Mutations in a minibinder designed against peptide-methionine (R)-S-oxide reductase

The target was peptide-methionine (R)-S-oxide reductase from an unclassified Pseudoalteromonas, possibly one domain of it.

Target sequence: MKTCWTKHLTQEQKAVCEHGGTEYPHTGEYNNHFEKGVYACICCKLPLFDGDSKFKTGCGWPAFVKPFDNAVKYLVDETHGMKRTEVRCNKCDSHLGHVFDDGPTEEGTRYCINSICLSFDNYN

Starting binder sequence: QKLSPEQRKELREIALLLIDYAVKNDKRAKKAKEEWKESLKDMTDQEMIEFAFALGIHIEELGPPPPEVEEAFKKLEELAKELNR

Here is the predicted structure of the unmutated complex.
């Protein structure tokens, strides 16, 4: 990930976006946030998720059914005895979170995304 | 795969142990204690595994954990492998 995308971020934002950390569950600004609009990458401002794709879960991080087309890329993550799919911003390579196959819709996906990696803009 | 009832109980006990340790050792965790404990009641096995690992990442950043927390991490990894078999 290029430092030009992260040089103005806080240390907490860098720990997640640049270094692949995970925010504490239930602490993120957007965890309980449900408004119409767009969630964008905090690093590069690429639109990532439509607010209409967000759904409530008890797990403690923002959850989305799907991203905008081509907004994210995927890597295999075999850390901690798990096999997960890491989700990164397709433009700046920021770590965002993981995607799981246990989602509530016919798409079946749950994008579990760190709130600290996102910014939000209302449609209006 | 599903976890057995005994394994699910063990997972919940691990999560509670990690909550208590994080709360004692990280000021950011103190405010979340009650919400974390309440949320465990409605988590799936996969969600609880993800939750416990997220706490574990932060706990390791605080410095070397005591032996009982290290043992909990080893058990958590084994439960994760079992769930994903």
């Amino acid at each position: 990930m290029k430092t030009c995308w992260t040089k103005h971020l806080t240390q907490e934002q860098k720990a997640v976006c640049e270094h692949g950390g995970t925010e504490y569950p239930h602490t993120g600004e957007y965890n309980n946030h449900f408004e119409k609009g767009v969630y964008a990458c905090i690093c590069c401002k690429l639109p990532l998720f439509d607010g209409d794709s967000k759904f409530k879960t008890g797990c403690g991080w923002p959850a989305f059914v799907k991203p905008f087309d081509n907004a994210v890329k995927y890597l295999v993550d075999e850390t901690h005895g798990m096999k997960r799919t890491e989700v990164r911003c397709n433009k700046c390579d920021s770590h965002l979170g993981h995607v799981f196959d246990d989602g509530p819709t016919e798409e079946g996906t749950r994008y579990c995304i760190n709130s600290i990696c996102l910014s939000f803009d209302n449609y209006n | 795969q599903k976890l057995s009832p005994e394994q699910r109980k063990e997972l919940r006990e691990i999560a509670l142990l990690l909550i208590d340790y994080a709360v004692k050792n990280d000021k950011r965790a103190k405010k979340a204690k009650e919400e974390w404990k309440e949320s465990l009641k409605d988590m799936t096995d996969q969600e609880m595994i993800e939750f416990a690992f997220a706490l574990g990442i932060h706990i390791e950043e605080l410095g070397p954990p005591p032996p009982e927390v290290e043992e909990a991490f080893k058990k958590l990894e084994e439960l994760a492998k079992e769930l994903n078999r």

All structures and outcomes described here were predicted by a model, and none was measured experimentally.

Trial 1 introduced Met43Ile and Ile57Pro into the starting binder, the first baseline. Met43, in a loop, had grazed target Gly58 and Cys59, and Ile57, in helix 3, had grazed target Thr22 and His80. The predicted interaction kept about the baseline's strength, and the baseline stayed. Ile43 rested on target Gly58, Pro57 had no steady contact, and binder His58 lost its hydrogen bond to the target Tyr24 backbone. Small gains and losses may have cancelled.

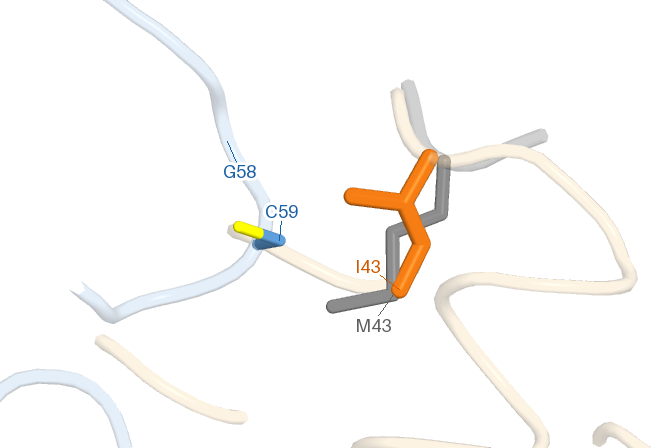
Met43Ile near target Gly58 and Cys59, with the old side chain gray, the new one orange and target residues blue. Only one of the repeated predictions is pictured each time, with dashes for its possible hydrogen bonds; the text follows the consensus of the predictions, so the two can differ.

Trial 2 made Asp26Leu in a binder loop, where Asp26 had lain against target Tyr24 and hydrogen-bonded to it. Judged against the baseline, the modelled hold was looser. Leu26 hardly reached the tyrosine, and binder Leu55 and His58 also lost contacts with it. A side chain unable to hydrogen-bond probably unsettled this patch.

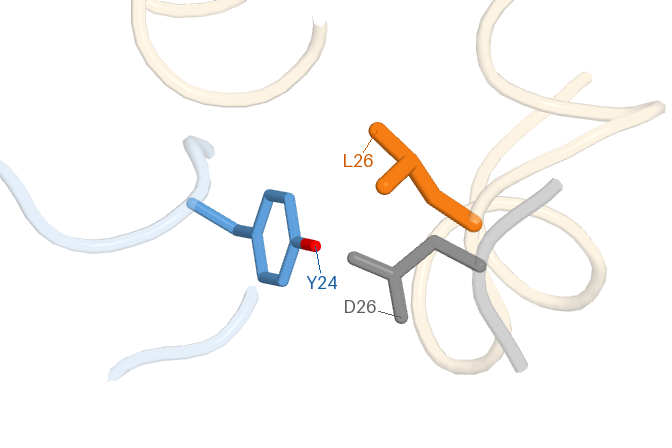
Asp26Leu beside target Tyr24.

Trial 3 examined Glu50Asp and Leu55Met, both in helix 3. Glu50 had touched target Phe100 and formed a salt bridge with target Arg110, while Leu55 had covered target Tyr24 and Pro25. Predicted binding was diminished. Asp50 kept Phe100 but paired with target Arg84 instead, and Met55 retained the leucine's partners. The contacts did not explain the decline, and neither mutation could be singled out.

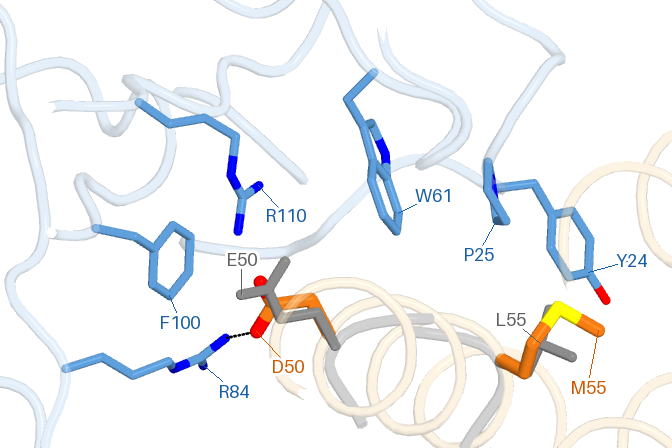
Glu50Asp and Leu55Met with target Tyr24, Pro25, Arg84, Phe100 and Arg110.

Trial 4 combined Arg28Lys in helix 2, where the arginine had leaned on target Tyr24, with Glu50Gln at the salt bridge to target Arg110. Following these mutations, the binder was predicted to bind about as strongly as before, and neither was kept. Lys28 stayed on Tyr24, while neutral Gln50 contacted target Trp61 and Phe100, suggesting that the salt bridge was dispensable.

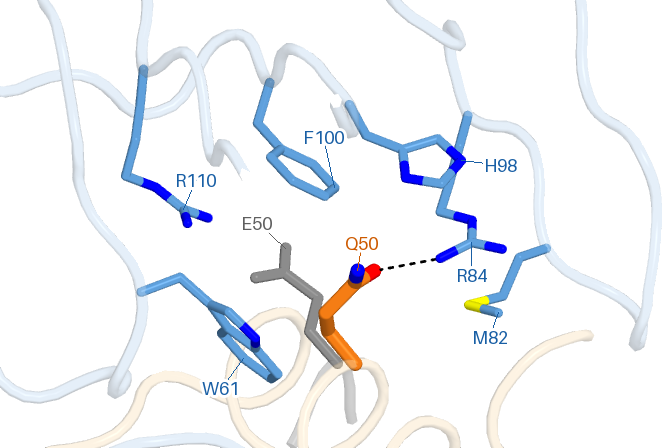
Glu50Gln among target Trp61, Phe100 and Arg110.

Trial 5 paired Arg28Lys, again next to target Tyr24, with Ile57Met, replacing the isoleucine that only brushed target Thr22 and His80. The computed interaction gained strength, and this variant became the baseline. Lys28 preserved its contact, and Met57 settled against target Gly21 and Thr22. The longer, flexible methionine may have reached that loop better, although neither mutation was tested alone.

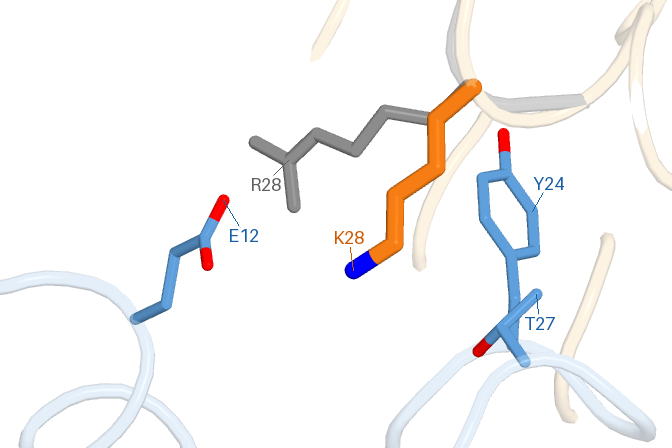
Arg28Lys near target Glu12, Tyr24 and Thr27.

Trial 6 introduced Trp36Asp and Glu50Met. Trp36, in helix 2, had spanned target Tyr24, Pro25 and His26 and hydrogen-bonded to the Pro25 backbone, and Glu50 had engaged target Phe100 and Arg110. The modelled hold was far looser than the baseline's, and the binder could not be placed reliably. Exchanging a broad aromatic ring for a small charged group was a plausible cause, but its effect was not separated from that of Met50.

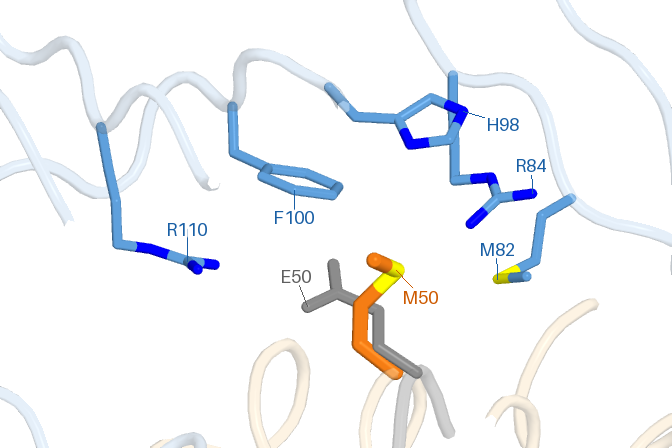
Glu50Met near target Arg84, Phe100 and Arg110.

Trial 7 examined Lys28Leu and Ser39Asp, at helix 2 positions that had touched target Tyr24 and His26, respectively. Predicted binding was greatly diminished. The position of the binder was too uncertain to assign contacts, so either the branched leucine or the new negative charge could have been responsible.

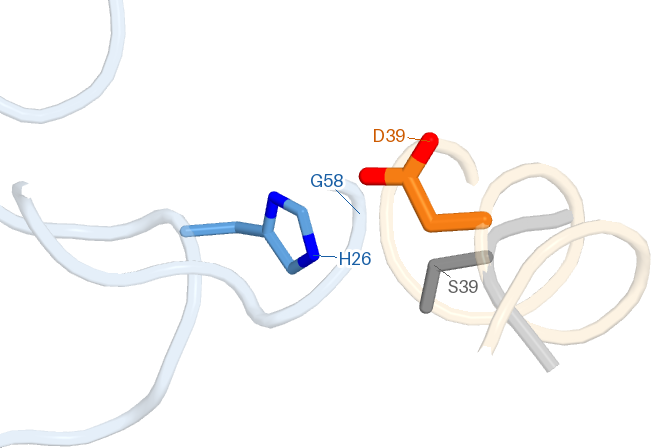
Ser39Asp near target His26 and Gly58.

Trial 8 made Gly56Lys in helix 3, where the glycine had no lasting contact with the target. Following this mutation, the binder was expected to bind more strongly, and Lys56 entered the baseline. The lysine had no steady partner either, although binder Asn84 now reached target Met82. Lysine favors helices more than glycine does, so the benefit may have come from a steadier helix.

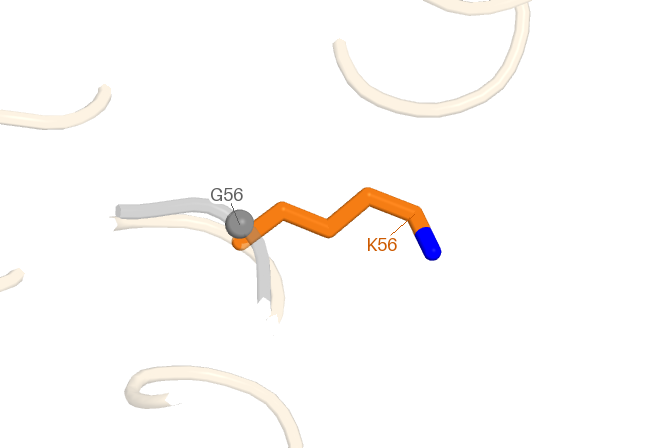
Gly56Lys, with no target residue close enough to be drawn.

Trial 9 tested Glu35Ser in helix 2, where Glu35 had both touched and hydrogen-bonded to target His26. The predicted interaction roughly matched the baseline's, and the mutation was not adopted. Ser35 kept the contact but not the bond, while binder Ser39 formed its own hydrogen bond to His26, possibly compensating.

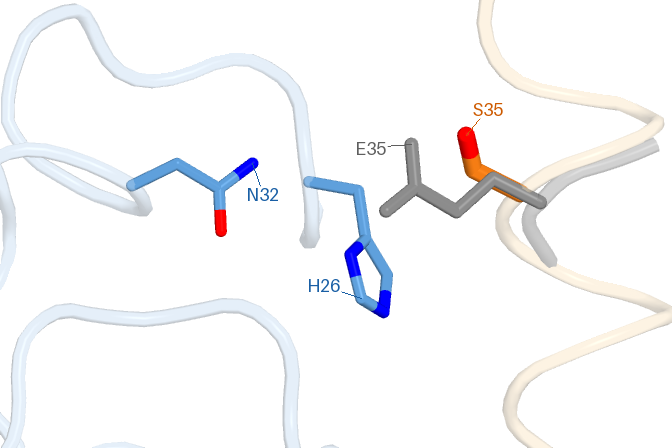
Glu35Ser near target His26 and Asn32.

Trial 10 placed Ala80Phe in helix 4, where the alanine had only skimmed target His80, Gly81 and Met82. Against the baseline, the computed hold was much looser. Phe80 pressed on Gly81 and Met82, but binder Ile49 lost Met82 and binder Lys81 lost Gly81. The ring was probably too bulky and pushed this target loop away from its other partners.

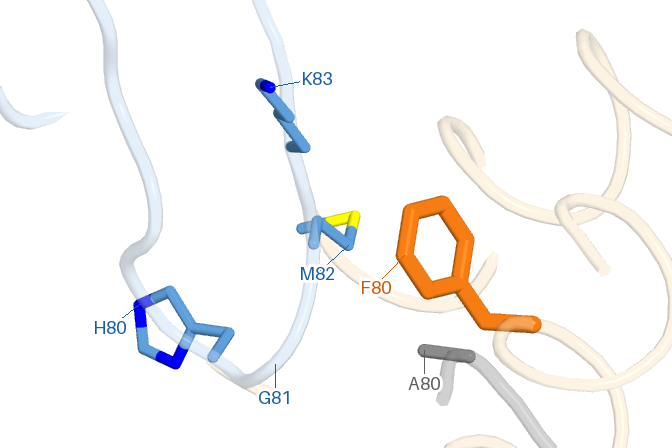
Ala80Phe against target His80, Gly81, Met82 and Lys83.

Trial 11 examined Glu50Val, replacing a glutamate that in this baseline rested on target Phe100. Predicted binding was essentially unaffected, and Glu50 remained. Val50 contacted target Trp61 instead, and binder Ala80 gained target Gly81. Like the glutamine variant, this suggested that position 50 did not need a charge.

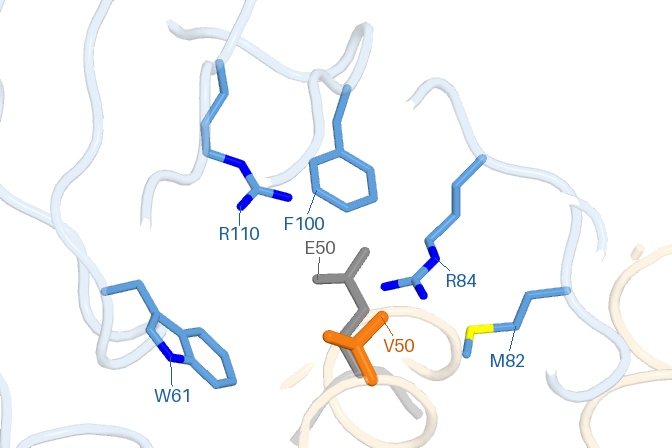
Glu50Val near target Trp61, Phe100 and Arg110.

Trial 12 made Asp26Phe, replacing the loop aspartate that hydrogen-bonded to target Tyr24. Afterwards the binder was predicted to bind far more weakly. Phe26 lay against the tyrosine without bonding to it, binder Ala29 and His58 lost contacts there, and binder Asn84 left target Met82. As with leucine, a hydrophobic group seemed unable to replace the small polar one, and the ring's bulk may have added to the disruption.

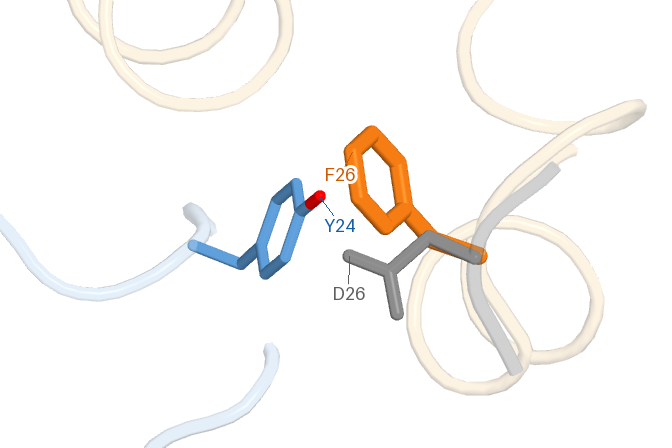
Asp26Phe beside target Tyr24.

Trial 13 introduced Phe53Ile in helix 3, where the ring had sat against target His80 and Met82. The modelled interaction gained strength, and Ile53 joined the baseline. It kept both partners, while binder Met57 gained target His80 and binder Ala80 gained target Gly81. The smaller side chain probably let this loop approach more closely.

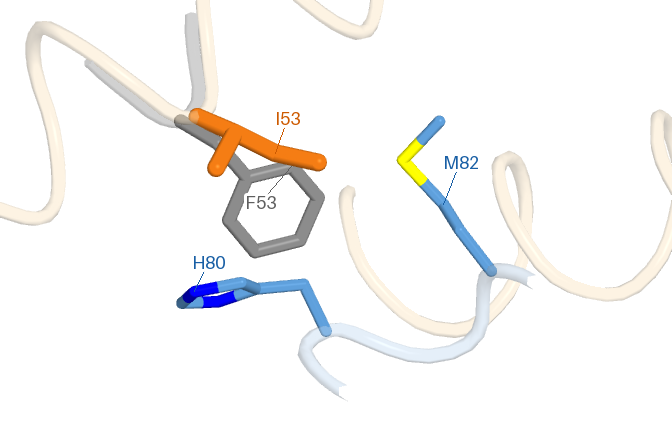
Phe53Ile against target His80 and Met82.

Trial 14 tested Gln46Leu in helix 3, where the glutamine had touched target Phe100. The predicted hold was firmer than the baseline's, and the mutation was carried forward. Leu46 lay on the same ring, probably a better match for its nonpolar surface. Binder Glu50 also switched its salt bridge from target Arg110 to Arg84, binder Glu47 no longer sat near the like-charged target Asp102, and Ala80 replaced Ile53 on target Met82.

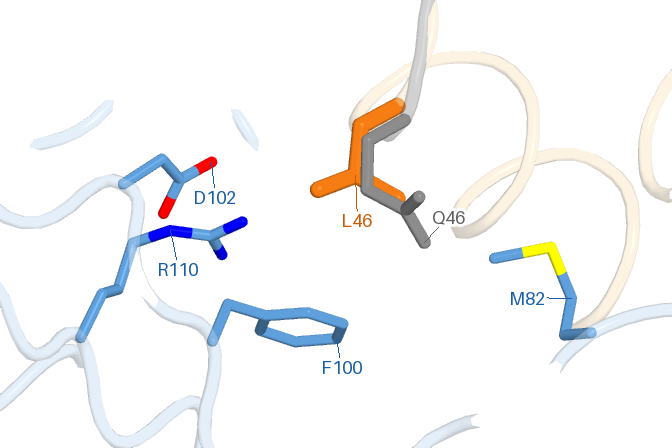
Gln46Leu near target Met82, Phe100, Asp102 and Arg110.

Trial 15 examined Leu46Ala, shortening the side chain that rested on target Phe100. Computed binding was diminished, so Leu46 stayed. Ala46 made no steady contact, and gains elsewhere, including binder Glu50 and Ile53 on target Met82, did not compensate. A methyl group was apparently too short to reach the ring.

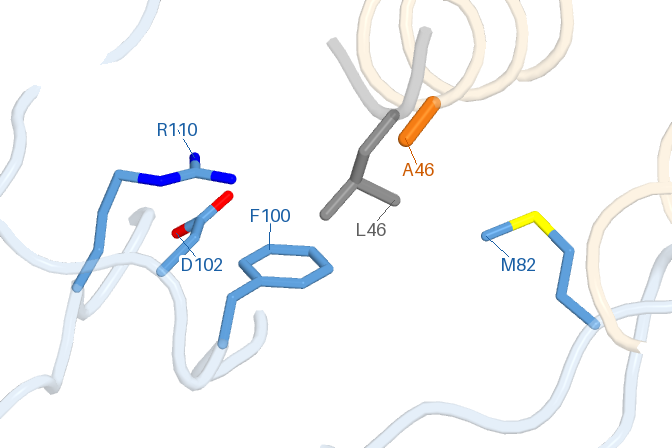
Leu46Ala near target Met82 and Phe100.

Trial 16 combined Leu46Tyr and Phe51His in helix 3, where Leu46 had contacted target Phe100 and Phe51 had contacted target Pro25. Following these mutations, the binder was expected to bind more weakly. Tyr46 lay on target Met82 instead of Phe100, and His51 stayed on Pro25. Either the lost Phe100 contact or the more polar ring against proline could have been responsible.

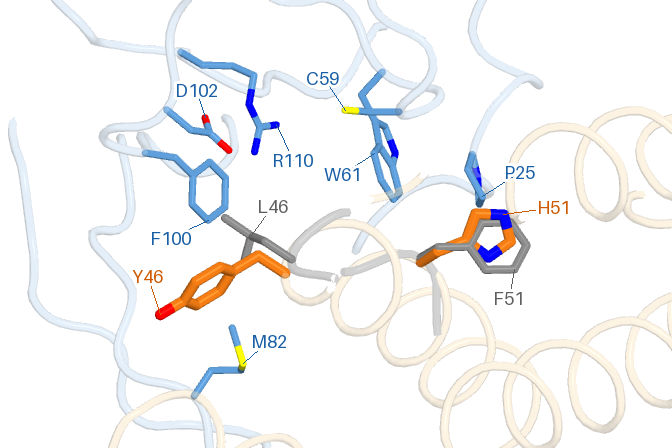
Leu46Tyr and Phe51His with target Pro25, Met82 and Phe100.

Trial 17 introduced Ala32Met in helix 2 and Met43Leu in the following loop, where the old residues had only grazed target Thr27 and Gly58, respectively. The predicted interaction gained strength, and both mutations entered the baseline. Met32 extended onto target His26 and Thr27, whereas Leu43 only brushed target Gly58 and Cys59. Binder Glu35 lost its hydrogen bond to His26, and binder Glu47 again approached target Asp102. The added packing may have outweighed these changes, but the two mutations were not separated.

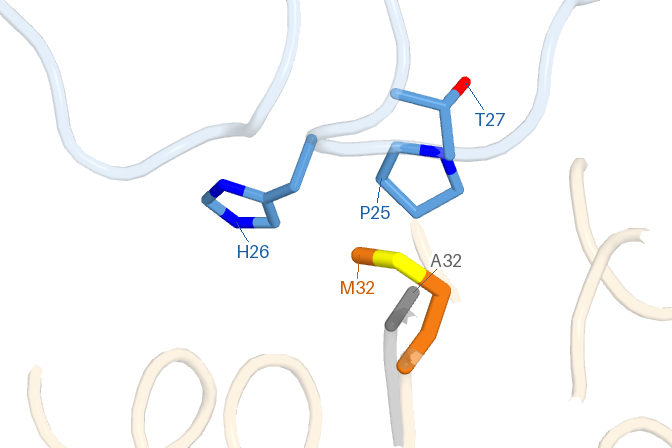
Ala32Met near target Pro25, His26 and Thr27.

The best design overall carried Arg28Lys, Ala32Met, Met43Leu, Gln46Leu, Phe53Ile, Gly56Lys and Ile57Met. It was predicted to bind far more strongly than the starting binder, with a confidently modelled interface in which Lys56 now hydrogen-bonded to target His80.

Final binder sequence: QKLSPEQRKELREIALLLIDYAVKNDKKAKKMKEEWKESLKDLTDLEMIEFAIALKMHIEELGPPPPEVEEAFKKLEELAKELNR

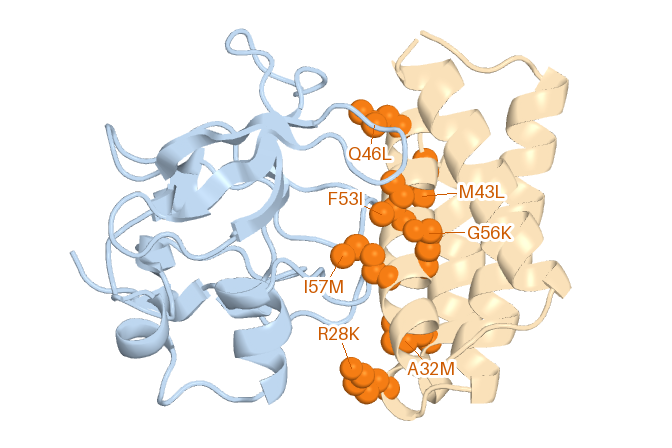
The final complex, with the target pale blue, the binder pale orange and side chains that differ from the start as orange spheres.

The predictions favored a binder that enclosed target Tyr24, Pro25 and His26, with a small hydrogen-bonding aspartate at binder position 26, a broad aromatic at 36, nonpolar residues at 51 and 55, and His58 bonded to the target backbone. Target Phe100 was best served by leucine at binder position 46. The target loop from His80 to Met82 suited compact side chains, isoleucine at 53 and alanine at 80. Lysine was preferred to glycine at 56, and methionines at 32 and 57 added contacts, though only within paired mutations. Binder positions 35 and 50 tolerated the loss of their charge. The predictions disfavored hydrophobic residues at 26, a large ring at 80, alanine at 46 and, above all among paired mutations, Trp36Asp with Glu50Met and Lys28Leu with Ser39Asp.